Researcher: The target is RsfS, a ribosomal silencing factor from Gammaproteobacteria. Its site mixes exposed hydrophobic side chains with acidic ones, so a binder must cover greasy surface without stranding charges away from water.

The target sequence is: MQSKTLREFIIDKLDDLKGDAIVAIDVQGKSDITDCMILCTGTSTRHVSALADNLIQESRLAGIRALGTEGQKLSDWVVIDFGEVIVHVMQEESRRVYELEALWSE

The starting 90-residue minibinder is: SKEKEFRKILLENLEEYARAGAPEEFLQFMKELPKELLKEFIREASKIIGEKEAKKEARKLLLSFEDIIMDIFLKFVKLRREVRAEEENN

Modelled complex:
């Protein structure tokens, strides 16, 4: 599957389970490791786990096998590597900017 | 610079975490290290330029940390691909 079609498939599956703040970042020309990073926020570790599990299962049913996954055990930041697209599914607290900004509010 | 220190610490830990199969620990490390470095920066800089200005400068550092994290993360993915390929060949 081409990276453009794969990106669209992934976004659709994340959206199906109400993934939040879905952003696709084109990294062509900046890295040779992948073409695109997709970021998605889940509202809880359970939601992150469901988003990741559904994406992996639906991609397998569509004939798309991930090269690897990391972070499913804790499910506060899950990484799914499809090669041409890397997917980050993160709990809101793990989406970093929020936690770092809290340091300033003190 | 705190940016160079942050990058150095992440690079030093990257291969061990990626190869030892402890990726969740590395992800947590990437999340916590900026917080510790920013707290120390604010404490030190506040003594020189005051708390208001120290926090303003710390905000600039935060943006730099986000860029560094993305670069390091791509290196992490590359190492994980290599480790998985080595495991399949053995």
């Amino acid at each position: 599957m081409q990276s453009k079609t794969l990106r669209e498939f992934i976004i659709d599956k994340l959206d199906d389970l109400k993934g939040d703040a879905i952003v696709a970042i084109d990294v062509q020309g900046k890295s040779d490791i992948t073409d695109c990073m997709i970021l998605c926020t889940g509202t809880s570790t359970r939601h992150v786990s469901a988003l990741a599990d559904n994406l992996i299962q639906e991609s397998r049913l569509a004939g798309i096998r991930a090269l690897g996954t990391e972070g499913q055990k804790l499910s506060d930041w899950v990484v799914i590597d499809f090669g041409e697209v890397i997917v980050h599914v993160m709990q809101e607290e793990s989406r970093r900017v929020y936690e770092l900004e809290a340091l300033w509010s003190e | 610079s705190k940016e160079k220190e942050f990058r150095k610490i992440l690079l030093e830990n990257l291969e061990e975490y990626a190869r030892a199969g402890a990726p969740e620990e590395f992800l947590q490390f990437m999340k916590e290290l900026p917080k510790e470095l920013l707290k120390e920066f604010i404490r030190e800089a506040s003594k020189i330029i005051g708390e208001k200005e120290a926090k303003k400068e710390a905000r600039k550092l935060l943006l730099s940390f986000e860029d560094i994290i993305m670069d390091i993360f791509l290196k992490f993915v590359k190492l994980r691909r290599e480790v998985r390929a080595e495991e399949e060949n053995n």

Modeller: All structures and binding effects in this ranked series of variants are computed rather than measured. Each step mutates the binder and is compared with the parent sequence, the best design so far.

Researcher: Binder Pro34, in helix 2, only grazes target Leu100. Is p.Pro34Ala likely to reinforce the interaction?

Modeller: No, it likely undermines it. No reliable bound arrangement emerges, and so faint a contact does not explain the loss.

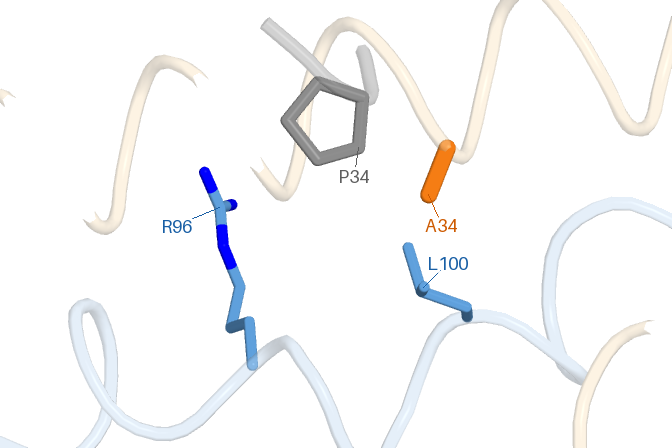
p.Pro34Ala near target Arg96 and Leu100, with the old side chain gray, the new one orange and target residues blue. Throughout, dashed lines are the polar contacts of just the one model drawn; the text counts only contacts that most of the models share.

Researcher: In binder helix 3, Leu74 touches target Met37, while Arg81 pairs with target Asp81 and hydrogen-bonds to the backbone of Ile33 and Gly83. How would p.Leu74Phe + p.Arg81Tyr fare?

Modeller: Likely far worse than the parent sequence. The binder cannot be placed with confidence. Losing arginine's polar network is a plausible cause, but the mutations are not separated here.

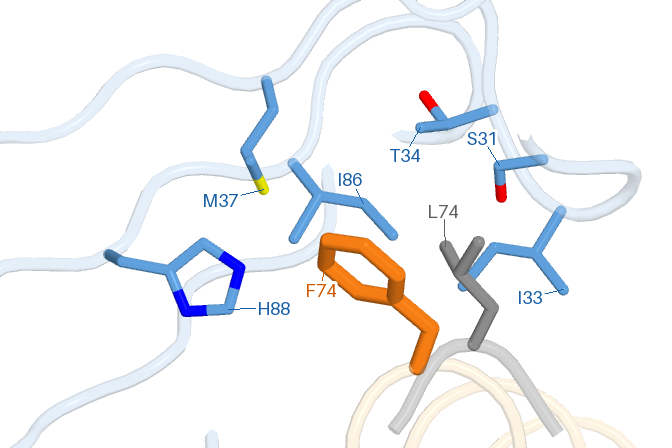
p.Leu74Phe near target Ile33, Met37 and Ile86.

Researcher: Binder Lys78 rests against target Ile33. Will p.Lys78Met let the binder engage more strongly?

Modeller: No, about as strongly, by prediction. Methionine keeps that contact, which probably needs only a hydrocarbon stretch.

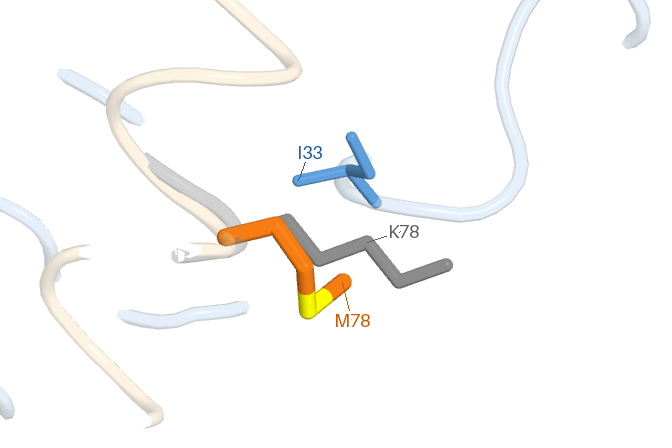
p.Lys78Met beside target Ile33.

Researcher: Does p.Arg81Asn, replacing the arginine that links target Asp81, Ile33 and Gly83, improve binding?

Modeller: No, it is a large predicted regression, with no dependable placement. Asparagine is uncharged and probably too short to span those partners.

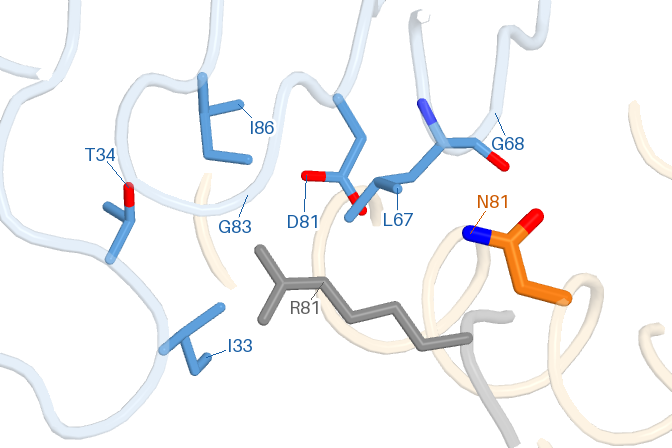
p.Arg81Asn near target Ile33, Asp81 and Gly83.

Researcher: Binder Lys55 brushes target Trp104 and Glu106, and binder Arg80 forms a salt bridge with target Glu70. Is p.Lys55Leu + p.Arg80Lys likely to reinforce the interaction?

Modeller: No, it is likely undermined. The modelled complex is uncertain, and this step alone cannot assign blame.

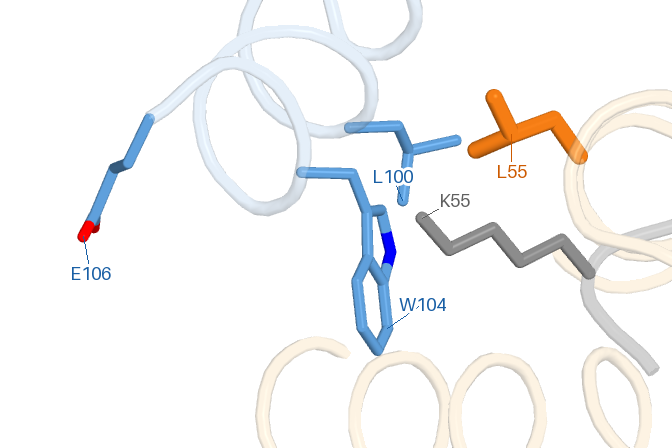
p.Lys55Leu near target Leu100, Trp104 and Glu106.

Researcher: Binder Glu24 lies against the target loop at Gly71, hydrogen-bonding to the backbone of Lys73 and Leu74. How would a binder carrying p.Glu24Asp fare?

Modeller: Likely on par with the parent sequence. Aspartate still touches target Gly71 and Leu74 but loses the hydrogen bonds, suggesting they are dispensable here.

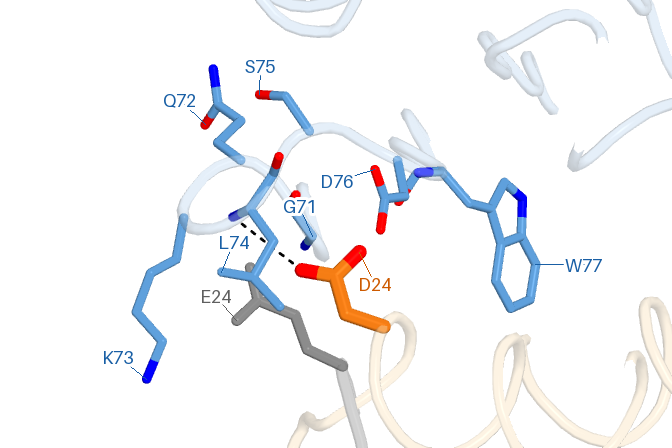
p.Glu24Asp near target Gly71, Lys73 and Leu74.

Researcher: Binder Phe65 and Ile69 make no consistent target contact. Will p.Phe65Trp + p.Ile69Glu strengthen engagement?

Modeller: No, predicted engagement is far weaker, and no trustworthy complex emerges. Added bulk or charge might disturb helix packing, but the contacts give no explanation.

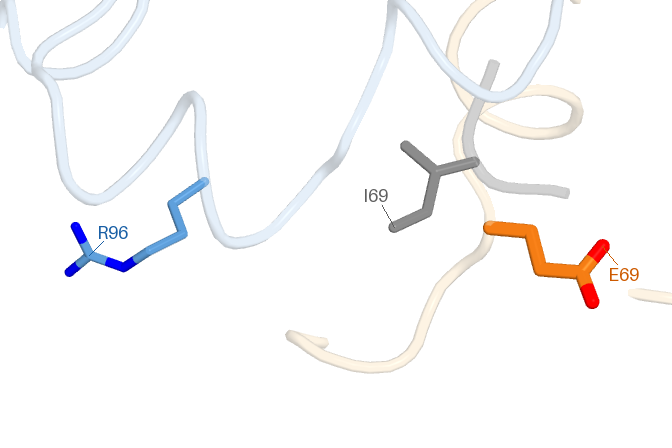
p.Ile69Glu near target Arg96.

Researcher: Does p.Arg80Lys alone, at the salt bridge to target Glu70, represent an improvement?

Modeller: No, a predicted regression, with the binder's position unresolved. This could account for the earlier paired loss. Lysine keeps the charge, so arginine's reach or broad guanidinium group probably matters.

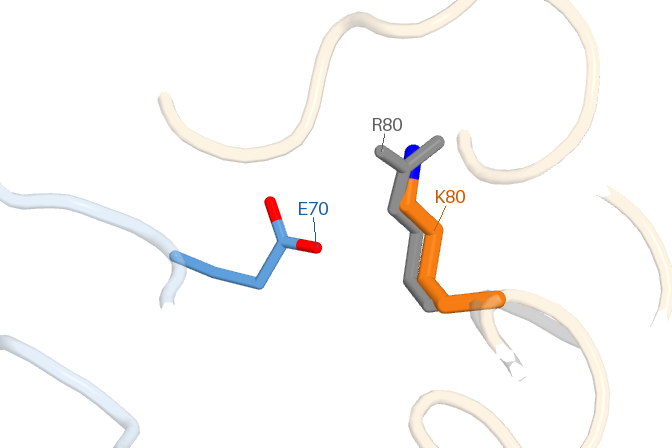
p.Arg80Lys beside target Glu70.

Researcher: Binder Pro23, in helix 2, touches target Glu70. Is p.Pro23Phe likely to reinforce the interaction?

Modeller: Yes, it is likely reinforced, and the mutation joins the parent sequence. Phenylalanine keeps that contact and adds target Gly71, Trp77 and Val79, probably covering hydrophobic strand surface beyond proline's reach.

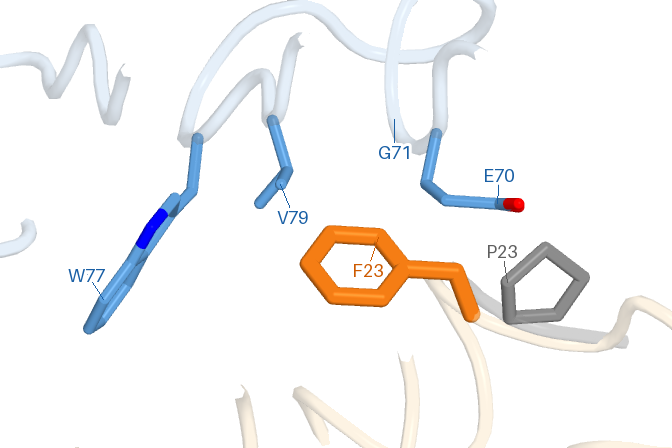
p.Pro23Phe near target Glu70, Gly71, Trp77 and Val79.

Researcher: Binder Phe73, in helix 3, now meets target Trp77 and His88. How would p.Phe73Val fare?

Modeller: Likely far better than the parent sequence, so it is carried forward. Valine retains only the Trp77 contact, but binder Pro34, Lys35 and Ala58 now reach target Val97, Tyr98 and Trp104, respectively. A smaller side chain may let both helices settle more snugly.

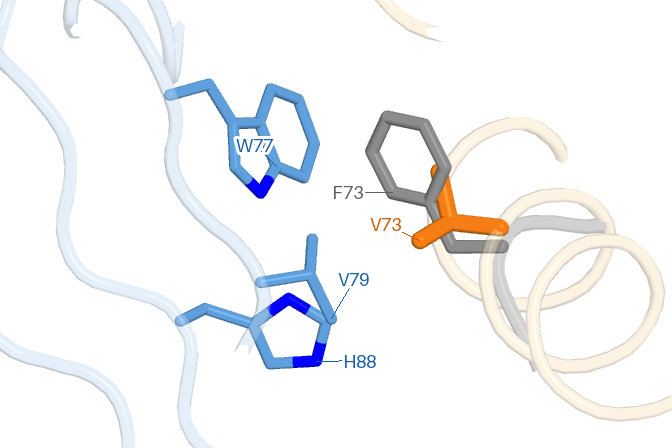
p.Phe73Val near target Trp77, Val79 and His88.

Researcher: With binder Pro34 against target Val97 and binder Lys35 against target Tyr98, will p.Pro34Phe + p.Lys35Thr make engagement stronger?

Modeller: No, it is expected to be about as strong. Neither new residue holds a lasting contact, suggesting those contacts contribute little. The pair is not kept.

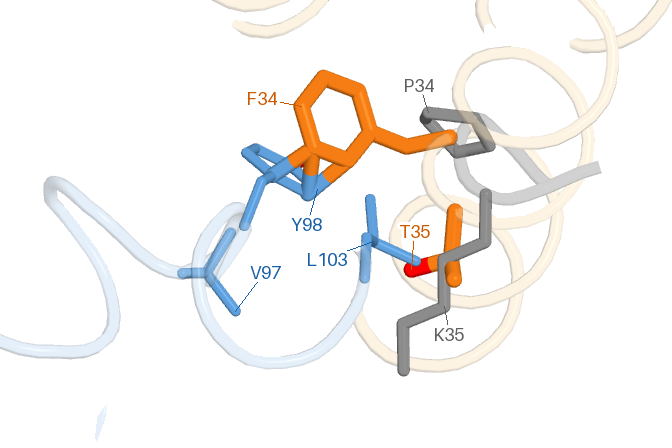
p.Pro34Phe + p.Lys35Thr near target Val97, Tyr98 and Leu103.

Researcher: Binder Arg81 still links target Asp81 with the Ile33 and Gly83 backbone. Is p.Arg81Asn an improvement in this parent sequence?

Modeller: No, a computed regression. Asparagine touches target Leu67 and hydrogen-bonds to Asp81, but that apparently cannot replace the salt bridge and backbone bonds.

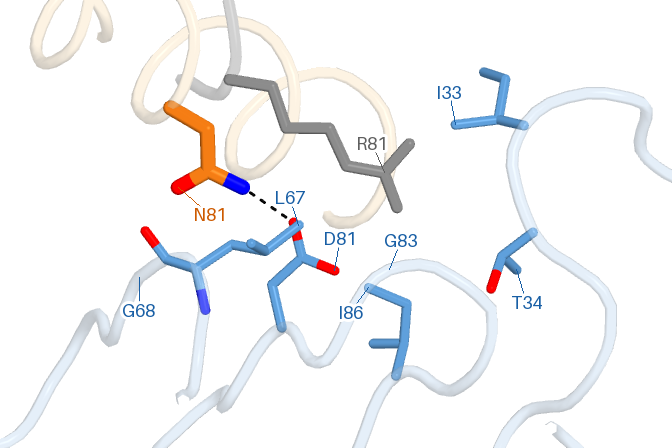
p.Arg81Asn near target Ile33, Leu67, Asp81 and Gly83.

Researcher: Binder Leu62 sits against target Val97 and Leu100, while binder Lys75 skims target Ile33. Is p.Leu62Ala + p.Lys75Glu likely to reinforce the interaction?

Modeller: Yes, likely reinforced, and both are carried forward. Ala62 scarcely reaches target Val97, and Glu75 lies near the like charge of target Asp32, so their own contacts do not explain the gain. Binder Leu74 and Val77 gain contact with target Ile33, hinting at a helix shift, but neither mutation can be credited alone.

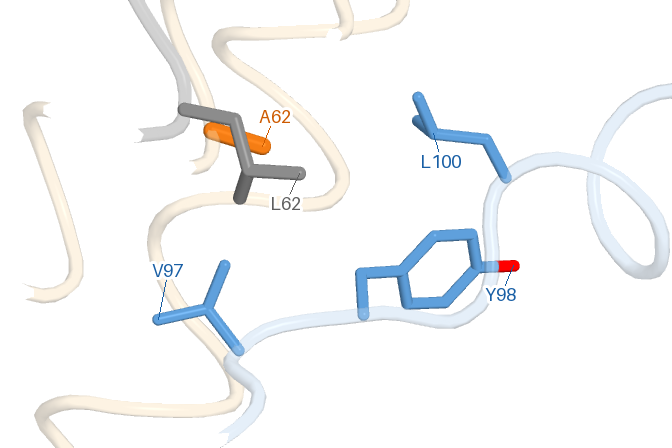
p.Leu62Ala near target Val97, Tyr98 and Leu100.

Researcher: Binder Val77 nestles among target Ile33, Asp81 and Ile86. Were the binder to carry p.Val77His, how would it fare?

Modeller: Likely far worse than the parent sequence. Histidine touches target Val79 and hydrogen-bonds to Asp81 but leaves both isoleucines. A larger, polar ring probably fits this hydrophobic spot poorly.

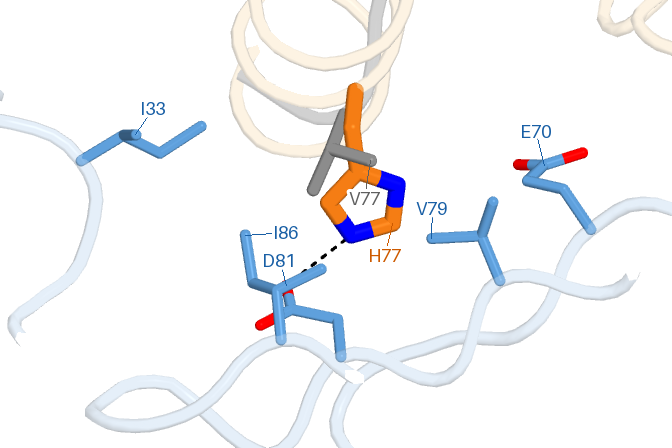
p.Val77His near target Ile33, Val79, Asp81 and Ile86.

Researcher: Binder Glu24 still lines target Gly71, Lys73 and Leu74, bonding to the Lys73 backbone. Will p.Glu24Leu let the binder engage more strongly?

Modeller: No, far less strongly in the prediction. Leucine touches Gly71 and Leu74, just as the tolerated aspartate does in an earlier parent sequence. That suggests polarity or negative charge matters more than the hydrogen bond itself.

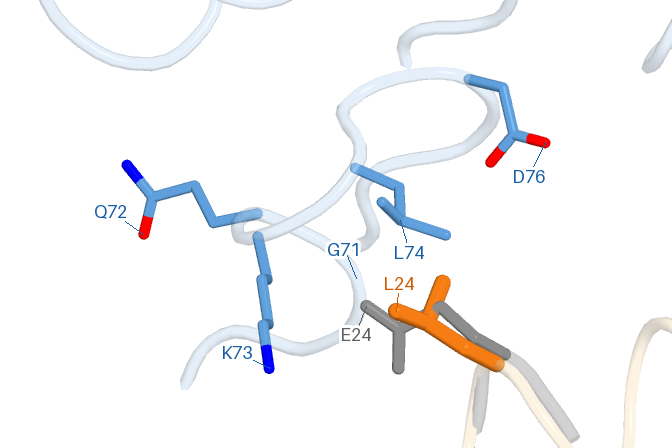
p.Glu24Leu near target Gly71, Lys73 and Leu74.

Researcher: Binder Lys31 touches target Ser94 and hydrogen-bonds to its backbone. Does p.Lys31Ala improve binding?

Modeller: No, it is a modelled regression. Alanine makes no stable contact, and binder Glu66 loses contacts with target Arg96 and Val97. Lysine's long, polar side chain may secure this edge of the interface.

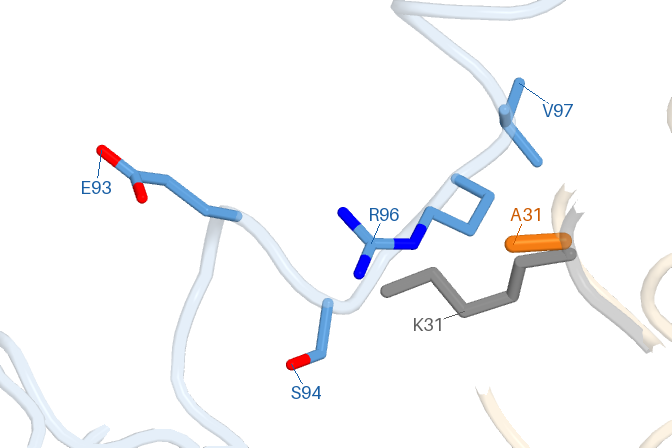
p.Lys31Ala near target Ser94, Arg96 and Val97.

Researcher: Binder Lys78 now forms a salt bridge with target Asp32 besides touching Ile33. Is p.Lys78Ala likely to reinforce the interaction?

Modeller: No, it likely leaves it as is, and the parent sequence stands. Alanine keeps the Ile33 contact. The lost bridge may be worth little, as is common for exposed ion pairs.

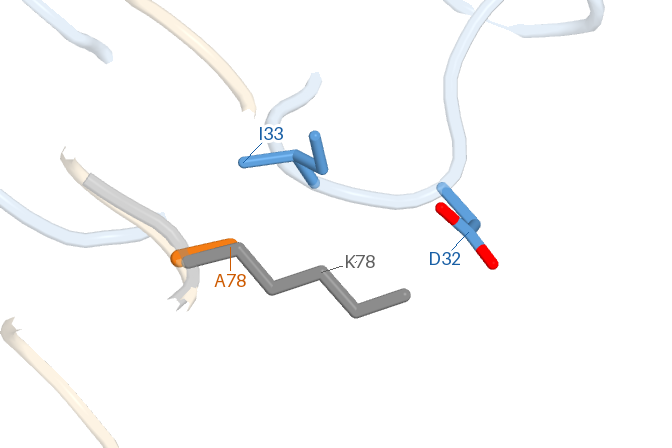
p.Lys78Ala near target Asp32 and Ile33.

Researcher: Binder Arg59 touches target Leu100 and pairs with Glu101. Does p.Arg59Glu represent an improvement?

Modeller: No, predicted binding is neither better nor worse. Glutamate keeps the Leu100 contact, and a new salt bridge from binder Lys39 to target Glu106 may offset the lost one.

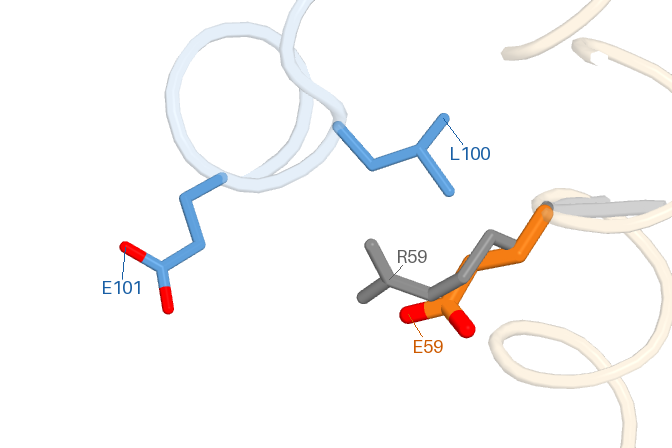
p.Arg59Glu near target Leu100 and Glu101.

Researcher: Which variant ranks highest overall?

Modeller: The one carrying p.Pro23Phe + p.Leu62Ala + p.Phe73Val + p.Lys75Glu, which is predicted to bind far better than the start, with a confidently modelled interface.

Its sequence is: SKEKEFRKILLENLEEYARAGAFEEFLQFMKELPKELLKEFIREASKIIGEKEAKKEARKLALSFEDIIMDIVLEFVKLRREVRAEEENN

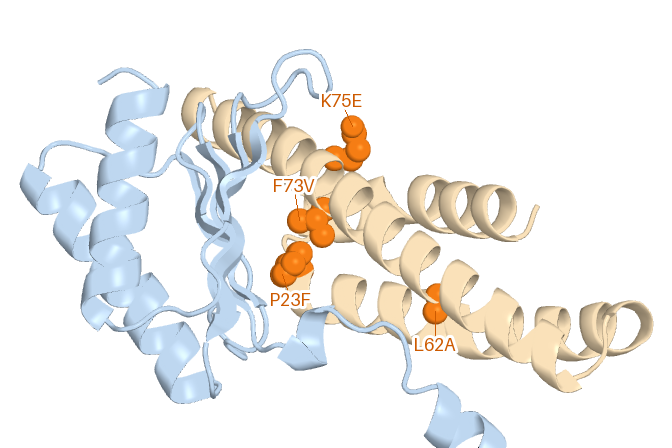
The final complex, with the target pale blue, the binder pale orange and side chains that differ from the start as orange spheres.

Researcher: What does this target want from a binder?

Modeller: The predictions favor hydrophobic side chains sized to fit the target's strands: an aromatic ring at binder position 23 over target Trp77 and Val79, and compact valines at binder positions 73 and 77. Beside these, they favor arginines at binder positions 80 and 81, facing target Glu70 and Asp81. Binder helix 2 does best with an acidic residue at 24 and lysine at 31. Binder Ala62 and Glu75 are supported only as a pair, while positions 59 and 78 appear tolerant.

On the binder, the predictions argue against shortening either arginine, placing rings at 73 or 77, making 24 hydrophobic, putting alanine at 31 or 34, or combining Trp65 with Glu69.